Design review: a minibinder for an Arthrobacter MerR family regulator

The target is a MerR family transcriptional regulator from an unclassified Arthrobacter, possibly a single domain of it.

Target sequence: MRIGELARRAGVSTRALRYYEEQGLLTPARTTAGHRIYTEASLARVQLIQLLFTAGLSSRLLVRLLPAIDAKYLELDLVARLEAERARLAANISELQAAHRRLGVLLDISADPDDRECATTLD

Starting binder sequence: MSEQEEQRRLLFIILLSIVEEAYKQRYVEAKEEYERRKAAGGGEEAEEEFRAFARQLKEDFPQAVDILTNALFN

Predicted starting complex, target first:
Amino acid sequence: MRIGELARRAGVSTRALRYYEEQGLLTPARTTAGHRIYTEASLARVQLIQLLFTAGLSSRLLVRLLPAIDAKYLELDLVARLEAERARLAANISELQAAHRRLGVLLDISADPDDRECATTLD
Amino acid sequence: MSEQEEQRRLLFIILLSIVEEAYKQRYVEAKEEYERRKAAGGGEEAEEEFRAFARQLKEDFPQAVDILTNALFN
């Protein structure tokens, strides 16, 4: 398929696909005439790239991660970086939830006994 | 089980956990936005938007699992 069809099927712009190619995340095949050609494997790769970007991973990390996925092999340093990213997300969630509970106590709007109990304990 | 299979499963578990945490963060952020708009007097419209977003997020997560499964096991 051509880049326009890949973009439509993946739900992305052709600009995004060119960016993925520039970053080394997506590698099209070429016809004898030198035109880019994309396959079902290309579509699966774009969907994976989109998911990982939506999850907040950087392009720098994806450049390392995608070859690891392809080889089905994971370096210990890459594992540590992925776990650090997960921990950062979990900490952000915890901070947002703690702020929400504090506001609930101030406004006396908690309908959940566990929320009221937790807010009292935190204070 | 081979070392490659163990590494594949480890990578899947870690990536799925990252995706799950990211979806949870999006949910919590949307809920905080809803609560802010509700406090400002826009509750009915804000509730409808939050409910639609939460429904979409719940529908999207199984697709994310399928993408990771295909990438690592197919």

Every structure and every effect on binding described here is a computed prediction, not a measurement.

The first candidate swaps Gln7 to Asn in the binder's first helix, where the glutamine rests against Tyr73 in a target loop. The swap is predicted to improve binding, and this candidate becomes the reference. The shorter amide meets target Leu74 instead. The whole binder also shifts, so the gain may owe as much to the new placement as to that contact.

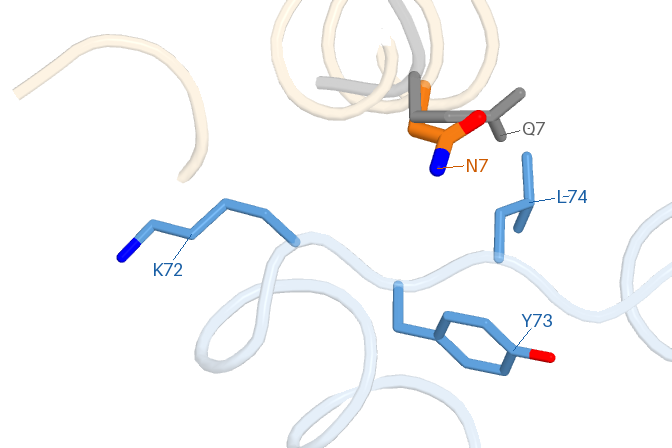
Gln7 to Asn beside target Lys72, Tyr73 and Leu74, with the old side chain in gray, the new one in orange and target residues in blue. These views use one predicted model apiece and draw its polar contacts as dashes; the description keeps to bonds found in a majority of the models.

One turn along, binder Leu11 touches target Ile69 and Leu74, and the next candidate changes Leu11 to Met. Predicted binding is essentially unchanged, so the reference stands. Methionine keeps those partners and reaches target Ala68, Lys72 and Tyr73, while hydrogen bonds to the loop appear elsewhere. The cost of ordering a flexible side chain may offset the wider contact.

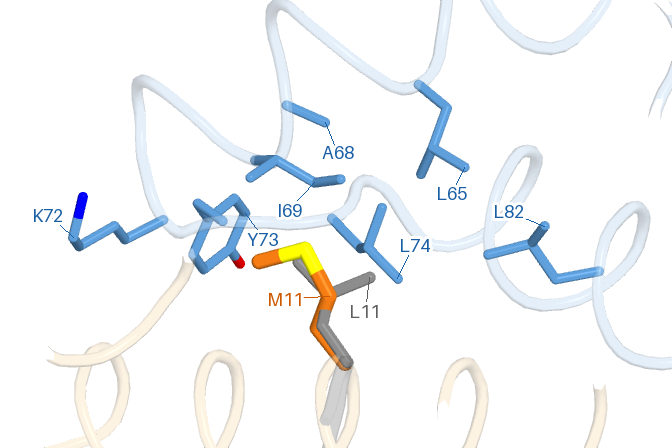
Leu11 to Met, with target Ala68, Ile69 and the loop from Lys72 to Leu74.

Two swaps come together next: Glu32 to Leu, at a position lying against target His100, and Ala64 to Met, where the binder's second helix meets target Leu51. The pair makes no real difference to predicted binding and is set aside. Each new residue keeps its predecessor's partner, suggesting that the extra nonpolar bulk finds little more to cover.

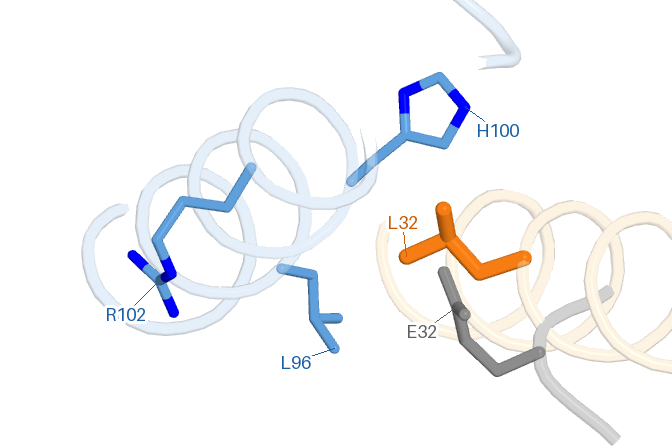
Glu32 to Leu, near target Leu96 and His100.

Another candidate combines Glu32 to Gln with Lys58 to Glu. The original glutamate contacts target His100, and the lysine only grazes target Ala111. Together the swaps are predicted to improve binding, and both enter the reference. Gln32 lies against target Leu96 and His100, hydrogen bonding to the backbone of the former and to the histidine. Glu58 has no lasting contact. An amide can donate a hydrogen bond to a backbone carbonyl, which a carboxylate cannot, so Gln32 is a plausible cause, though neither swap is tested alone.

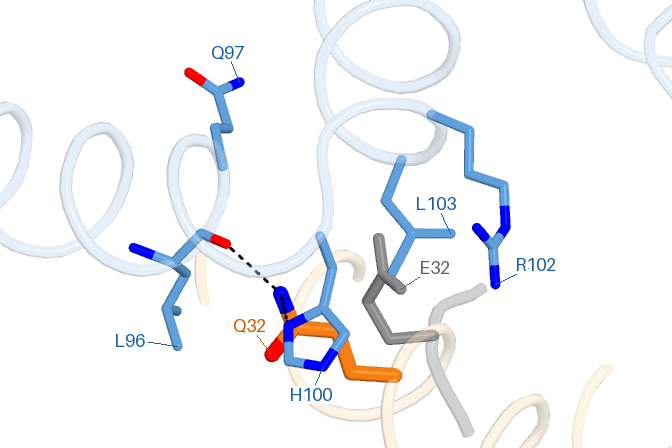
Glu32 to Gln, with target Leu96, Gln97 and His100.

Binder Ile18, midway along the first helix, sits against target Leu82 and Arg86. Changing Ile18 to Met is predicted to impair binding, and isoleucine stays. Methionine keeps Arg86 and spreads to target Leu57, Glu85 and Leu89, but leaves Leu82. A compact, branched side chain seated on that leucine seems to be worth more than a longer reach.

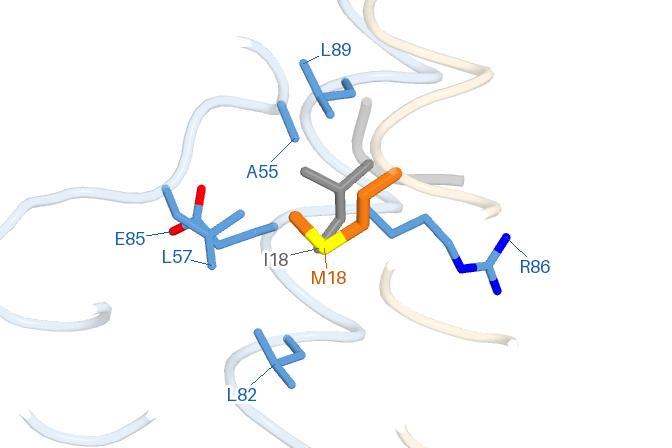
Ile18 to Met, among target Leu57, Leu82, Glu85, Arg86 and Leu89.

The next candidate pairs Leu11 to Ile with Gln32 to Ile. In the reference, the leucine touches target Ile69 and Leu74, and the glutamine is hydrogen bonded at target Leu96 and His100. Binding is predicted to improve, making this the new reference. Ile11 lies along target Lys72, Tyr73 and Leu74, while Ile32 covers Leu96 and His100 without the hydrogen bonds. The binder shifts again, its Asn7 losing target Leu74 and its Leu72 losing target Ile69. Branched nonpolar side chains may fit well in this placement, but their separate contributions are unknown.

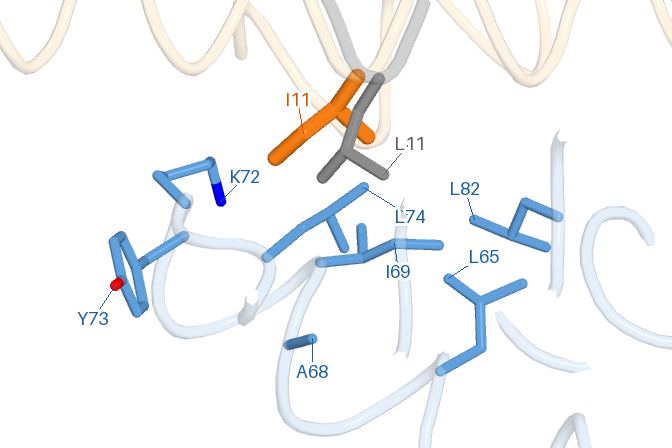
Leu11 to Ile, with target Ile69, Lys72, Tyr73 and Leu74.

Farther along the first helix come Lys31 to Leu and Glu35 to Val. The lysine has no persistent target contact, and the glutamate leans on target His100. Predicted binding holds level, and neither swap is kept. Leu31 now meets His100, and Val35 reaches target Leu103 and Leu107. These contacts lie at the edge of the interface, where they may be too exposed to add much.

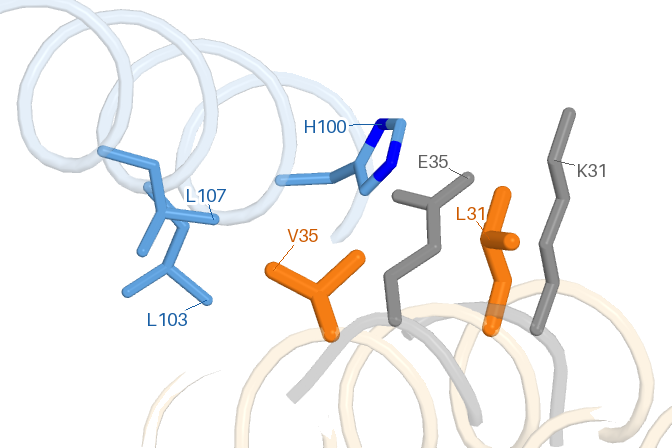
Lys31 to Leu and Glu35 to Val, with target His100, Leu103 and Leu107.

On the binder's second helix, Ile67 nestles against target Gln47, Leu48 and Leu51. The swap of Ile67 to Leu is predicted to impair binding and is dropped. Leucine retains only Gln47, and binder Ala71 also loses target Leu48, although binder Leu72 regains target Ile69. Since the two side chains are isomers, the likely issue is shape: branching close to the backbone lets isoleucine meet both target leucines.

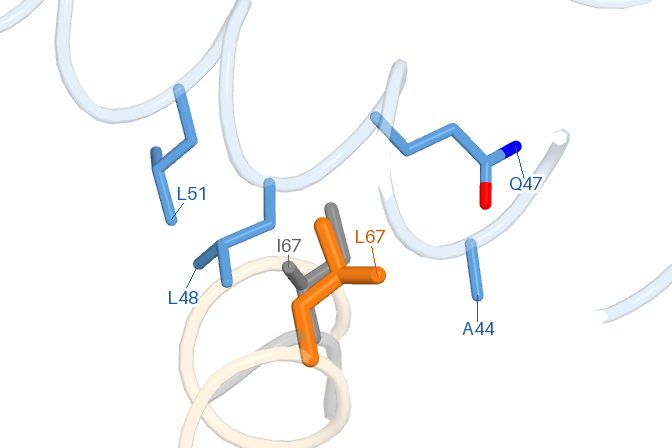
Ile67 to Leu, facing target Gln47, Leu48 and Leu51.

Ile11 to Gln and Val28 to Ile are tried together. Binder Ile11 lines the target loop from Lys72 to Leu74, and Val28 touches target Leu96 and Gln97. The prediction for binding hardly moves, leaving the reference as it is. Gln11 keeps only Leu74, and Ile28 only Leu96. New hydrogen bonds from binder Asn7 to the target Leu74 backbone and from binder Ser17 to target Arg86 may make up for the lost packing.

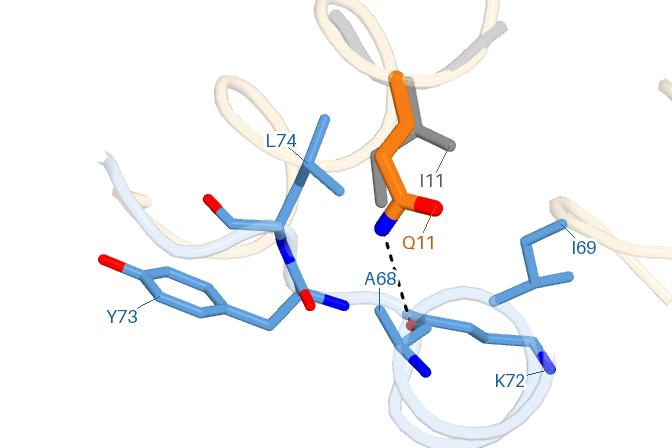
Ile11 to Gln, beside target Lys72, Tyr73 and Leu74.

Lys31 to Leu is then tested alone, replacing a binder residue with no regular partner on the target. No appreciable change in binding is predicted, and lysine remains. This time the leucine also fails to settle on the target, so its earlier contact with His100 looks incidental.

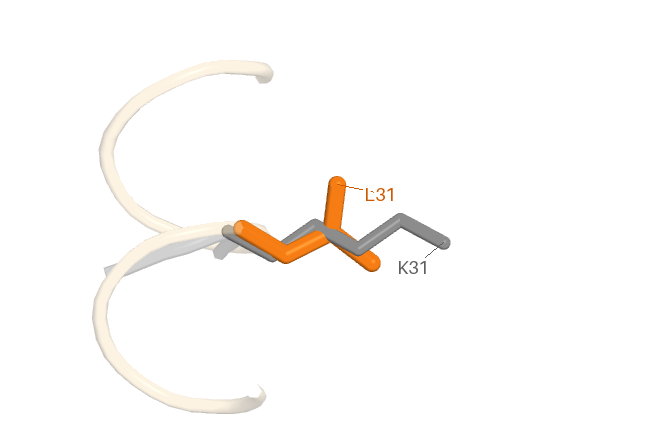
Lys31 to Leu, with no target residue near enough to draw.

The following candidate makes the swaps Ile11 to Tyr, at the target's Lys72 to Leu74 loop, and Ile32 to Lys, over target Leu96 and His100. This combination is predicted to impair binding and is not adopted. Tyrosine reaches target Leu65, Ala68, Leu74, Leu78 and Leu82 and hydrogen bonds to the backbone of Tyr73 and Glu75. Lys32, however, only brushes Leu96. Binder Leu15 also loses target Ile69, and binder Gln25 loses its hydrogen bond to target Asn92. The ring may disturb neighboring packing, the lysine may leave its patch uncovered, or both may contribute.

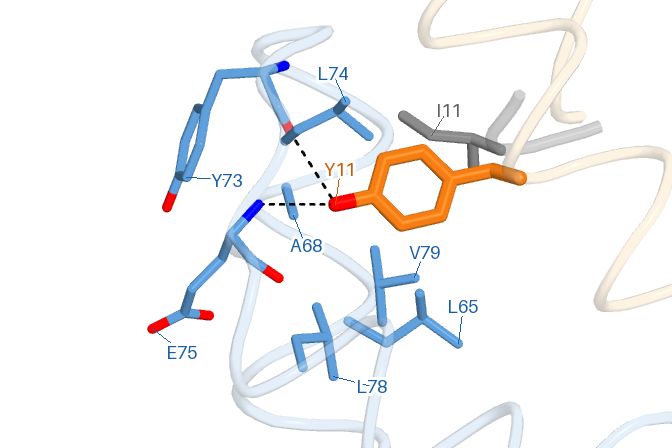
Ile11 to Tyr, among target Leu65, Ala68, Tyr73, Leu74, Glu75 and Leu78.

Gln25 to Met is next, along with Asn70 to Asp. The binder's glutamine hydrogen bonds to target Asn92 and rests on Ile93, while its asparagine makes only slight contact with target Ala44. The candidate is predicted to bind about as well as the reference, which stays. Met25 lies against both Asn92 and Ile93, perhaps replacing the hydrogen bond with comparable packing. Asp70 remains at the fringe, near Ala44.

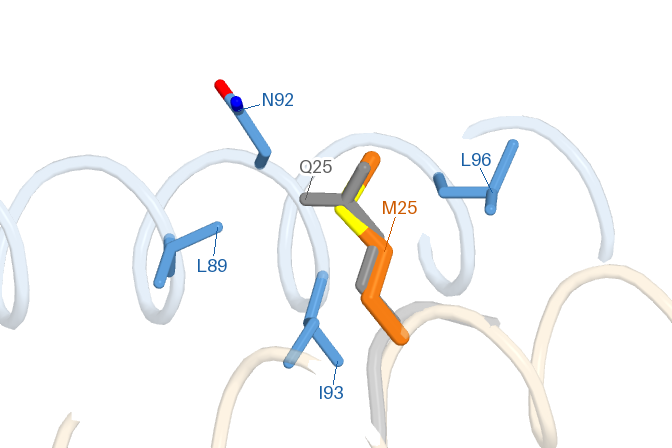
Gln25 to Met, with target Asn92 and Ile93.

Binder Arg51, on the second helix, has no sustained contact with the target. Swapping Arg51 to Lys leaves predicted binding where it was, and arginine is retained. Lysine likewise finds no partner, as might be expected of a charge-preserving change away from the interface.

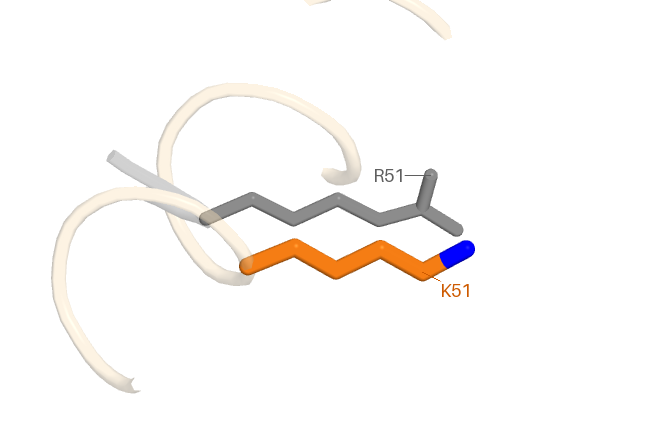
Arg51 to Lys, with no target residue within drawing range.

Ile67 to Asp revisits the binder position that meets target Gln47, Leu48 and Leu51. It is predicted to impair binding severely, and the reference keeps isoleucine. Aspartate makes only glancing contact with Gln47 and Leu51, and elsewhere binder Arg8 comes close to the similarly charged target Lys72. A short, charged side chain probably gives up the nonpolar packing while being partly cut off from water. As with leucine, a proper seat on the target's two leucines is lost.

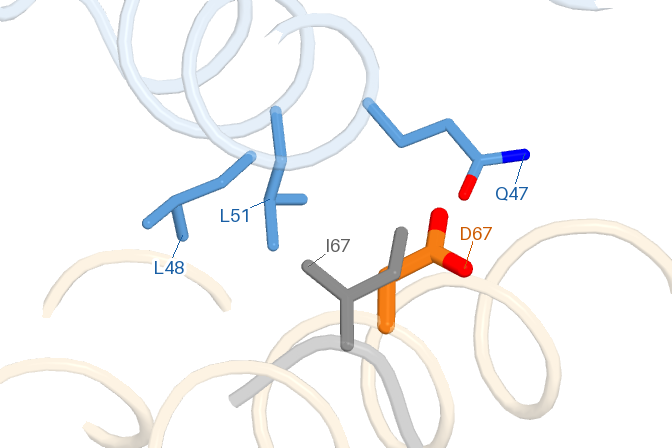
Ile67 to Asp, opposite target Gln47, Leu48 and Leu51.

A charge reversal, Glu21 to Lys, alters a binder residue that lies against target Leu89. Its predicted effect on binding is negligible, so it is not carried forward. Lysine keeps Leu89 and adds target Arg86 and Ala90, while binder Ser17 loses Arg86. The carbon stem common to both side chains may matter more here than the charge at the tip.

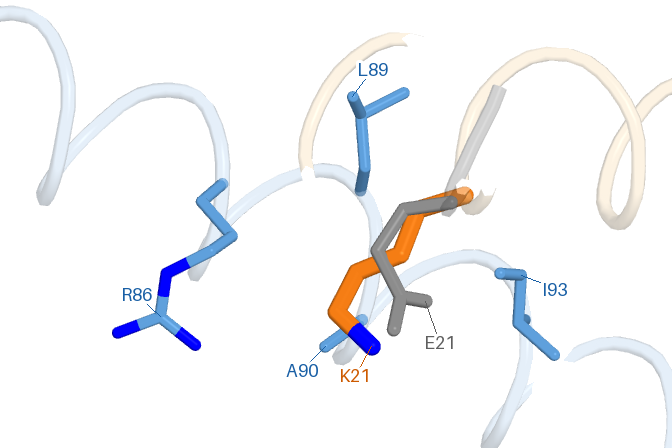
Glu21 to Lys, near target Arg86, Leu89 and Ala90.

Gln25 to Val replaces the binder amide that bonds to target Asn92 and touches Ile93. Predicted binding again stays about the same, and glutamine is kept. Valine contacts target Leu89 and Ile93 with no hydrogen bond. Taken with the methionine result, this suggests that nonpolar contact can stand in for the bond to Asn92.

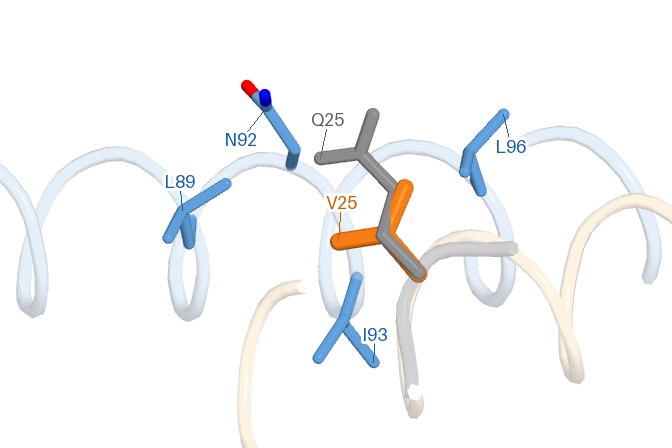
Gln25 to Val, with target Leu89, Asn92 and Ile93.

The best design overall is the reference carrying Gln7 to Asn, Leu11 to Ile, Glu32 to Ile (by way of Gln) and Lys58 to Glu. It is predicted to bind far better than the starting design, and its interface is modelled with confidence.

Final binder sequence: MSEQEENRRLIFIILLSIVEEAYKQRYVEAKIEYERRKAAGGGEEAEEEFRAFARQLEEDFPQAVDILTNALFN

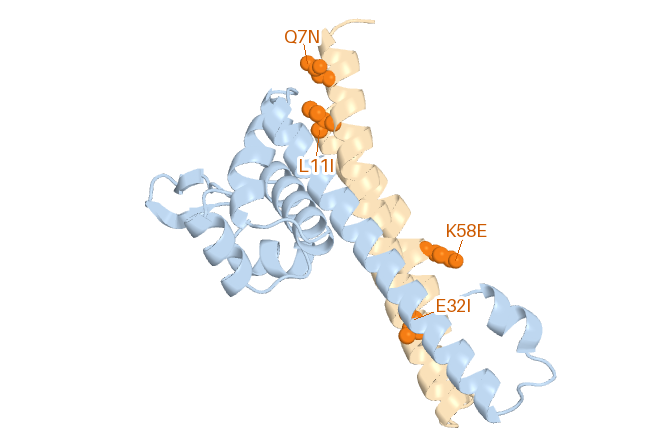
The final complex, with the target in pale blue, the binder in pale orange and side chains that differ from the start as orange spheres.

For this target, the predictions favor a largely nonpolar interface with close-fitting side chains. The clearest preferences are for isoleucine at binder position 67, against target Gln47, Leu48 and Leu51, and at position 18, against target Leu82 and Arg86. Around them, binder Ile14 meets target Val79 and Leu82, Leu15 meets Leu65 and Ile69, and Val19, Ala64 and Leu68 gather on target Leu51. Of these supporting positions, only 64 is varied.

Toward the ends of the first helix, the favored combination is isoleucine at 11 on the target's Lys72 to Leu74 loop and isoleucine at 32 over target Leu96 and His100, though that evidence comes from paired swaps. Asn7 brings a predicted gain when introduced but has no steady contact in the final complex. Binder positions 21 and 25 accept varied side chains that maintain contact with target Leu89 and Ile93 respectively, and the swaps at 31, 35, 51 and 70 show no evident benefit.

The predictions argue most strongly against aspartate at 67, and also against leucine there, methionine at 18, and tyrosine at 11 combined with lysine at 32. They favor preserving the fit against target Leu48, Leu51 and Leu82 over simply reaching more target residues.